Editing a minibinder against a RelE/ParE family toxin

The target was a type II toxin-antitoxin system RelE/ParE family toxin from Campylobacterales, or possibly one domain of it: MQILLTNKAEKFLAKQYKGDPHGIHLVRLFIDTHLQESPNPTTLPNCAKLQGRYKSMGNLWRWRVGRYRIIGDVKSQQLTLEIIEITTRENAY

The starting design was a minibinder of 64 residues: SRAARERRRGLQDFIEIALAEGVARGIDEVRFVYRQSLEEAGPEERRELRRMFRSFLRRARRLQ

The site combined a helical stretch of the target, from His22 to Glu37, with a loop at Leu44 to Asn46 and a strand and loop at Arg64 to Arg67. All structures were predicted, and every binding outcome was inferred from them, with nothing measured.

The binder's first helix laid Phe14 against target Leu26, Leu29 and Phe30, and Ile17 against target Phe30, His34, Pro45 and Asn46, while its Asp13 paired with target Arg64. The second helix brought Arg25 to target Glu37, Glu29 to target Thr33 and His34, and Val33 to target Leu26. Each variant was made from, and compared with, the best design so far, called the working design.

Carrying E29D, the binder was predicted to attach far less firmly. Its Glu29 had rested against target Leu29 and His34 and hydrogen-bonded to Thr33 and His34. Aspartate, one methylene shorter, kept the hydrogen bonds while its packing moved from His34 to Thr33. So small a rearrangement did not readily explain so large a loss.

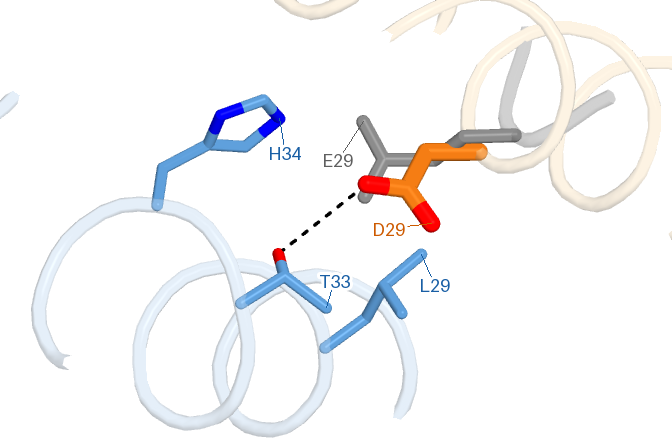
E29D beside target Leu29, Thr33 and His34, with the old side chain in gray, the new one in orange and target residues in blue. Only one of the repeated predictions is pictured each time, with dashes for its possible hydrogen bonds; the text goes by what most predictions agree on, which may be fewer bonds.

With E29F, predicted binding held about level. The ring lay against target Thr33 and His34 without hydrogen bonding, and binder Glu21 also lost its hydrogen bond to His34. Packing could apparently stand in for polar contacts here, but the working design kept its glutamate.

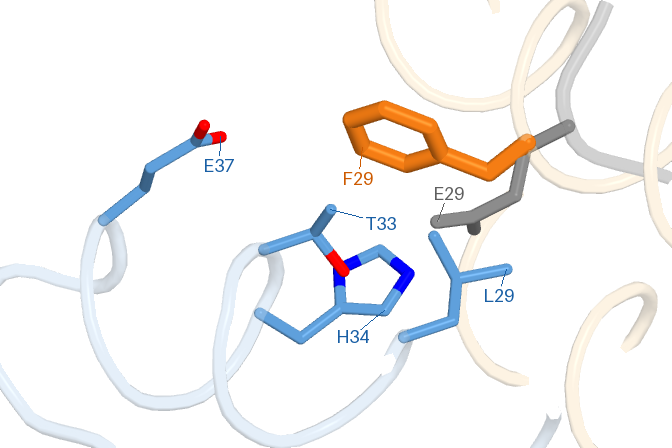
E29F with target Leu29, Thr33, His34 and Glu37.

The Q36R variant was a stronger binder in the predictions. Gln36, on the binder's second helix, had only grazed target His22, whereas arginine settled against target His25. Its greater length probably gave it a more substantial contact. Q36R entered the working design.

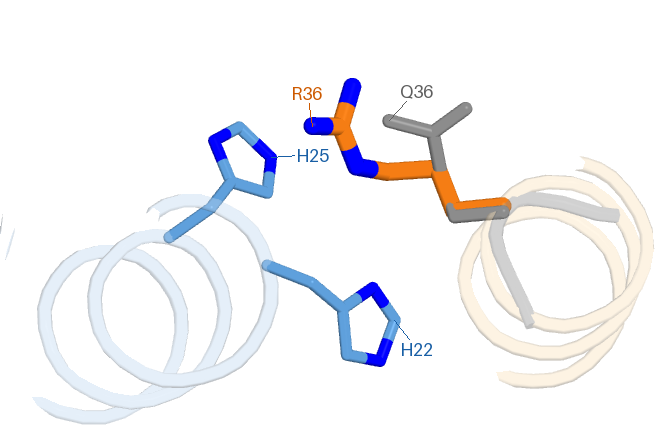
Q36R with target His22 and His25.

With D13E in place, the binder was expected to hold on far less firmly. Its Asp13 had formed a salt bridge with target Arg64 and a hydrogen bond to the backbone of target Gly66, and the variant could not be placed reliably on the target. Since the charge was unchanged, the extra length may have carried the carboxylate out of position.

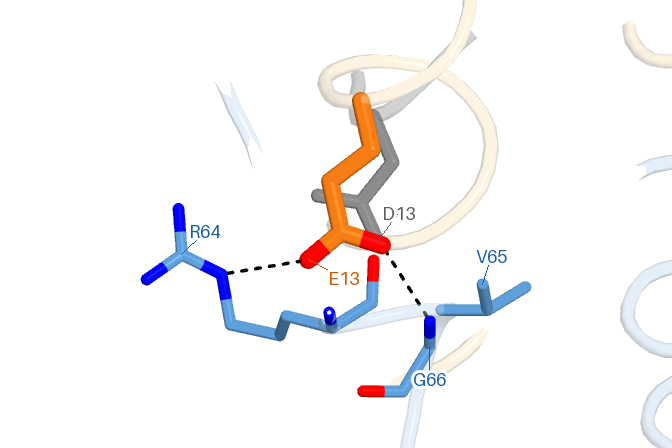
D13E with target Arg64, Val65 and Gly66.

For G10E+E29D, computed binding worsened greatly. In the first helix, Gly10 had scarcely met target Leu26 and Gly66, while glutamate there leaned on Leu26 and hydrogen-bonded to target His22. Binder Asp29 again kept its hydrogen bonds but lost its packing against target His34. The added contacts did not rescue E29D, and the separate effect of G10E remained unknown.

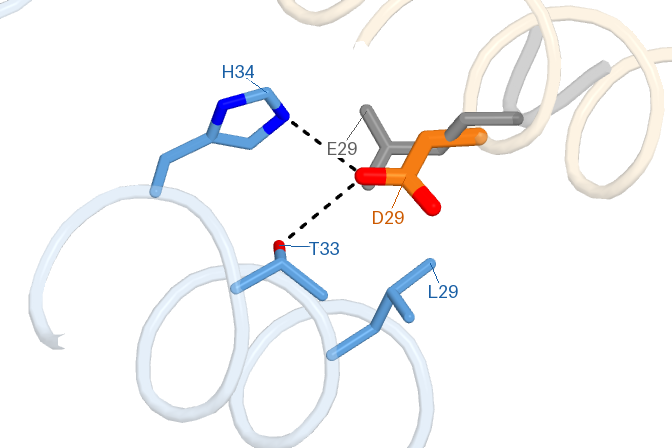
The E29D edit with target Leu29, Thr33 and His34.

The E29D+F32P variant was modelled as a far weaker binder. Its Phe32 had lain against target His25 and Leu29, and now neither edited position kept a consistent contact. Proline lacks the backbone NH that a helix relies on and may have distorted the second helix, although E29D had been very costly even alone.

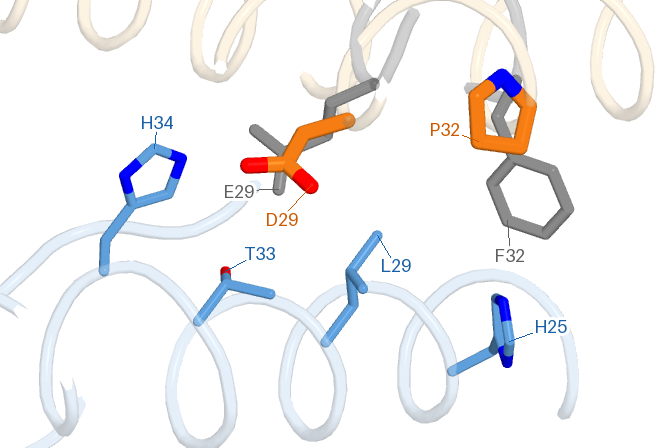
E29D+F32P with target His25, Leu29, Thr33 and His34.

Bearing F14L, the binder was predicted to grip the target much less firmly. Its Phe14 had covered the hydrophobic patch of target Leu26, Leu29 and Phe30, and with leucine no dependable bound arrangement emerged. Leucine is also hydrophobic, so the patch seemed to need the size or flat face of the ring.

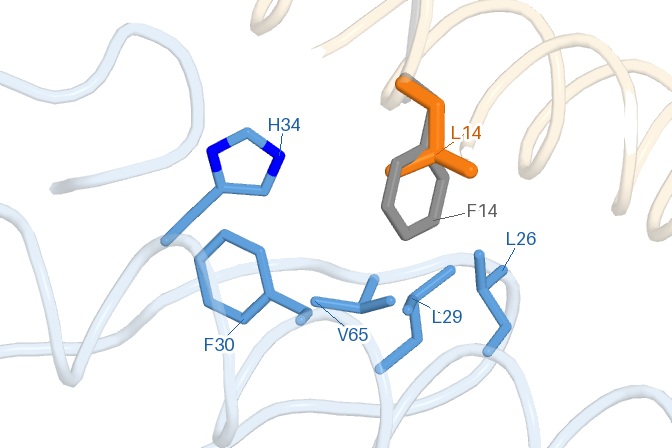
F14L with target Leu26, Leu29, Phe30, His34 and Val65.

The consequence of F14L+R36N was a steep fall in predicted binding. The binder gave up both that ring and the arginine lying on target His25, and its placement was again uncertain. F14L alone could account for this, so little was learned about asparagine.

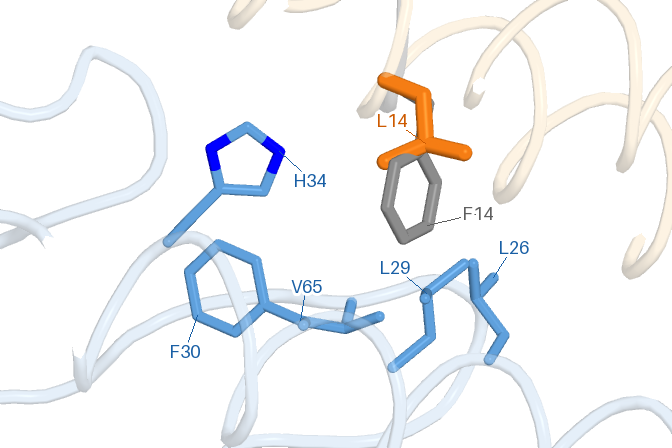
The F14L edit amid target Leu26, Leu29, Phe30, His34 and Val65.

As a variant of the working design, R9D+D13A was computed to be a far weaker binder. On the first helix, Arg9 had touched target Gly66 and sat near the similarly charged target Arg89, with which aspartate now formed a salt bridge. Binder Ala13, however, lost the bridge to target Arg64 and the backbone bond to Gly66, and binder Ile17 left target Asn46. Those losses probably outweighed the new charge pair.

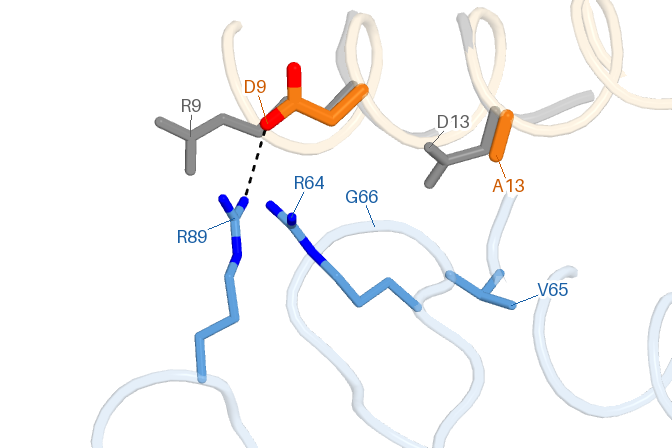
R9D+D13A with target Arg64, Val65, Gly66 and Arg89.

Carrying E6D, the binder was expected to attach more firmly. Glu6, early in its first helix, had rested on target Arg67 and hydrogen-bonded to that residue's backbone. Aspartate kept the packing and exchanged the hydrogen bond for salt bridges with target Arg67 and Arg89. The shorter side chain apparently placed its charge better between these arginines. E6D joined Q36R in the working design.

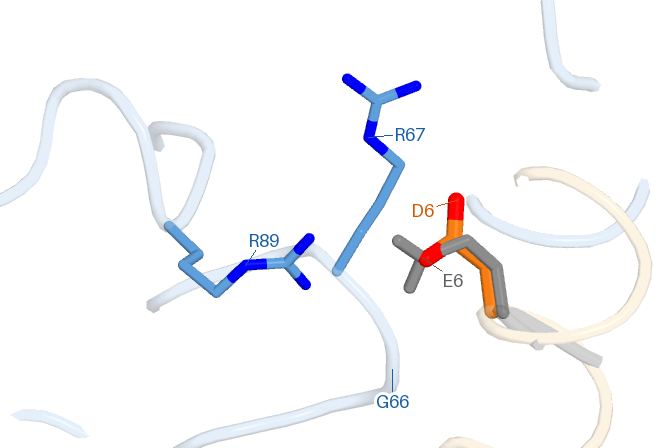
E6D with target Gly66, Arg67 and Arg89.

Under E29V, modelled binding stayed about the same. Valine kept contact with target Leu29 but could not hydrogen-bond to target Thr33 or His34, and binder Asp6 lost its bridge to target Arg67. A nonpolar side chain again seemed an adequate substitute, though the edit was not carried forward.

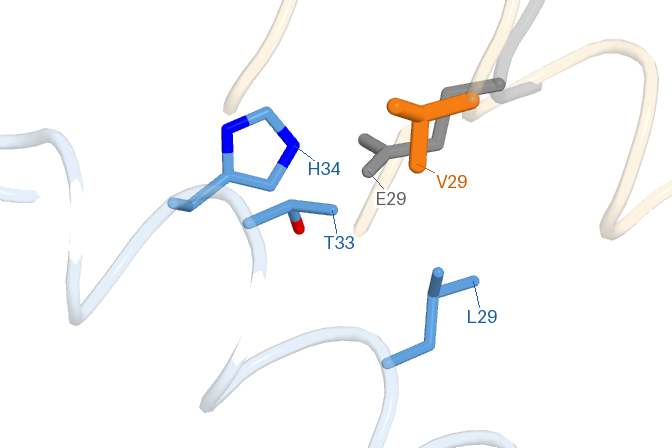
E29V with target Leu29, Thr33 and His34.

The E29A variant was a weaker binder by prediction. Alanine only brushed target Leu29 and His34. The bridge from binder Asp6 to target Arg67 disappeared too, but that had also happened with valine, making lost packing the likelier cause. Glutamate, phenylalanine and valine all offer more nonpolar surface than alanine or aspartate, which may explain the pattern at this position.

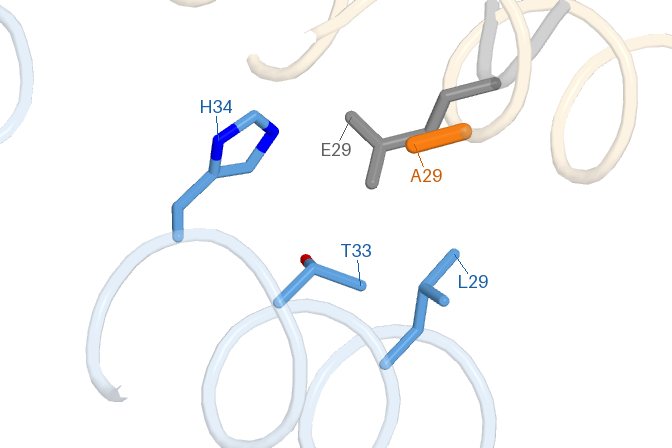
E29A with target Leu29, Thr33 and His34.

Given V33W+R36N, the binder was predicted to attach far less firmly. Its Val33 had sat against target Leu26, and its Arg36 was by now hydrogen-bonded to target His25. The variant yielded no trustworthy complex. Tryptophan may have been too bulky for the space and asparagine too short, but their effects could not be separated.

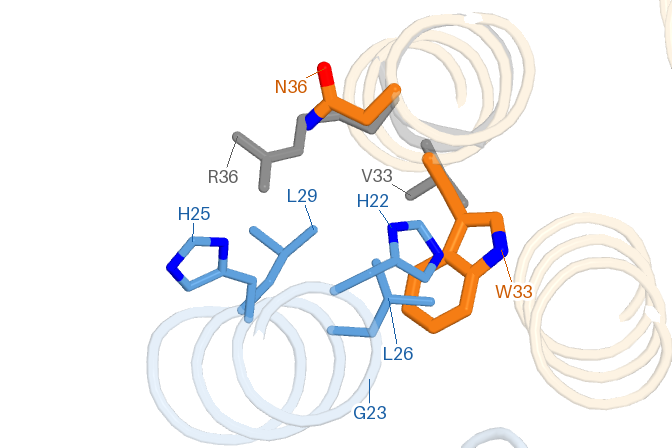
V33W+R36N laid onto the earlier design's pose, with target His22, Gly23, His25, Leu26 and Leu29.

For R2E+D13Q, computed binding worsened. Replacing binder Arg2 removed a positive charge near target Arg67, though the glutamate found no lasting partner. Binder Gln13 kept the backbone bond to target Gly66 and lay against Arg64 and Val65, but being neutral it formed no salt bridge. Binder Glu16 also lost its bridge to target Arg64, and Ile17 its contact with target Asn46. Weaker charge pairing at Arg64 was a plausible cause, although neither edit was tested alone.

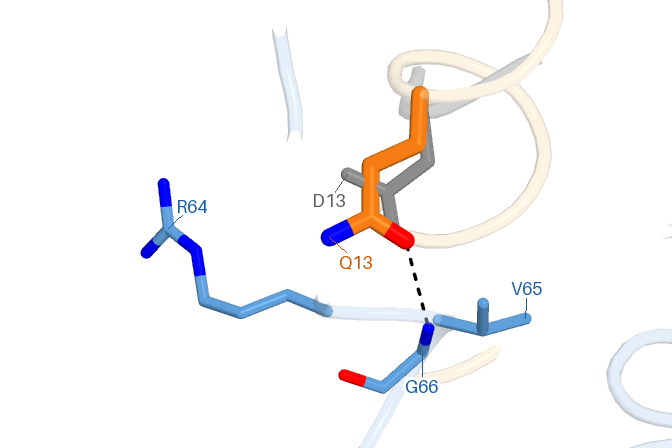
The D13Q edit with target Arg64, Val65 and Gly66.

The R9E+F32Y variant was modelled as a stronger binder. Its Glu9 stayed against target Gly66 and turned a likely repulsion from target Arg89 into a salt bridge. Its Tyr32 retained the ring contact with target Leu29 and added packing and a hydrogen bond to target His25, while binder Arg36 gave up its own hydrogen bond there. Either edit or both could have supplied the gain, and both entered the working design.

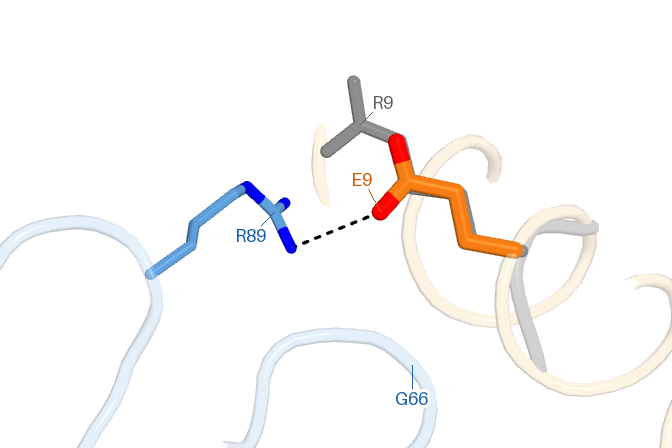
The R9E edit with target Gly66 and Arg89.

Carrying E16H, the binder was expected to attach about as firmly as before. Glu16, on its first helix, had formed a salt bridge with target Arg64, whereas histidine merely skimmed target Pro45. That bridge seemed dispensable, perhaps because binder Asp13 already engaged the same arginine. The working design was unchanged.

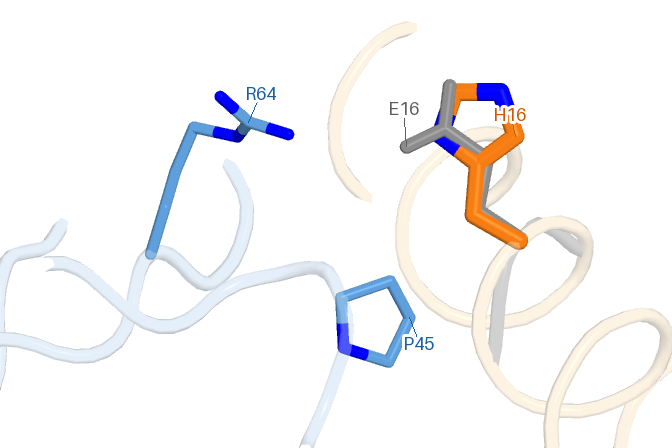
E16H with target Pro45 and Arg64.

With D6E+R36Q, predicted binding fell sharply. These edits restored starting residues, and the binder shifted on the target. Its Glu6 paired with target Arg69 instead of Arg67 and Arg89, and its residue 36 moved from target His25 to Gly66 and Arg67. The result agreed with the earlier separate gains from Asp6 and Arg36, and suggested that together they helped keep the helices in position.

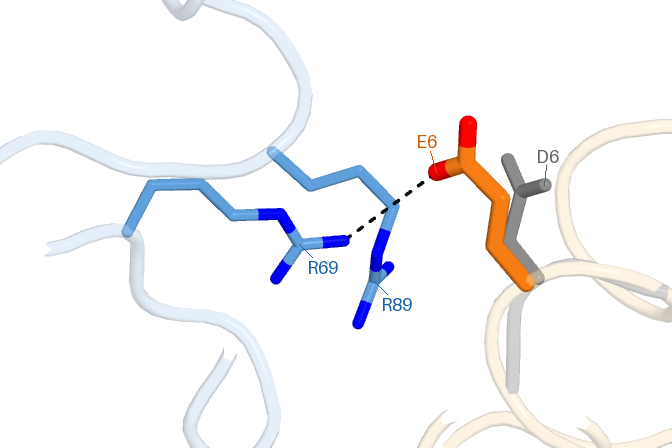
The D6E edit with target Arg69 and Arg89, the old binder laid onto the new pose.

The best design overall carried E6D+R9E+F32Y+Q36R and was predicted to bind far better than the start: SRAARDRREGLQDFIEIALAEGVARGIDEVRYVYRRSLEEAGPEERRELRRMFRSFLRRARRLQ

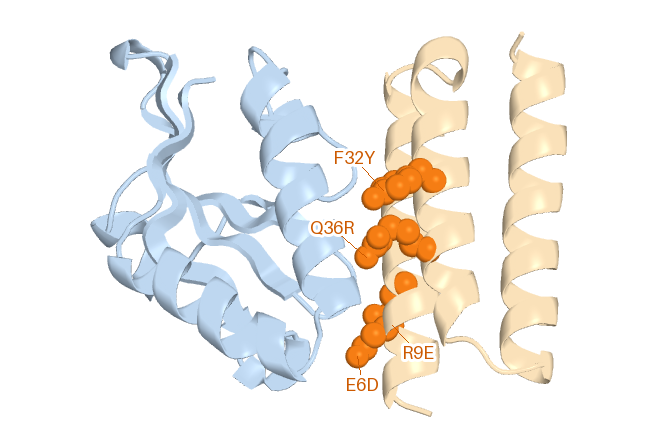
The whole final complex, with the target in pale blue, the binder in pale orange and side chains that differ from the start as orange spheres.

The predictions favored a binder with a hydrophobic center flanked by well-placed charges. At the center, binder Phe14 covered target Leu26, Leu29 and Phe30, accompanied by Ile17 and Val33, whose individual importance was not tested. Facing target Arg64, Arg67 and Arg89, acidic side chains were preferred, and length mattered: aspartate beat glutamate at binder positions 6 and 13. Near target His25, arginine was favored at binder position 36, while binder Tyr32 and Glu9 were supported as a pair.

Binder position 16 tolerated histidine, and position 29 accepted glutamate, phenylalanine or valine. The predictions argued against aspartate or alanine at 29, leucine at 14 and every replacement tried for Asp13. Proline at 32 and tryptophan at 33 also looked best avoided, though each appeared only alongside another edit.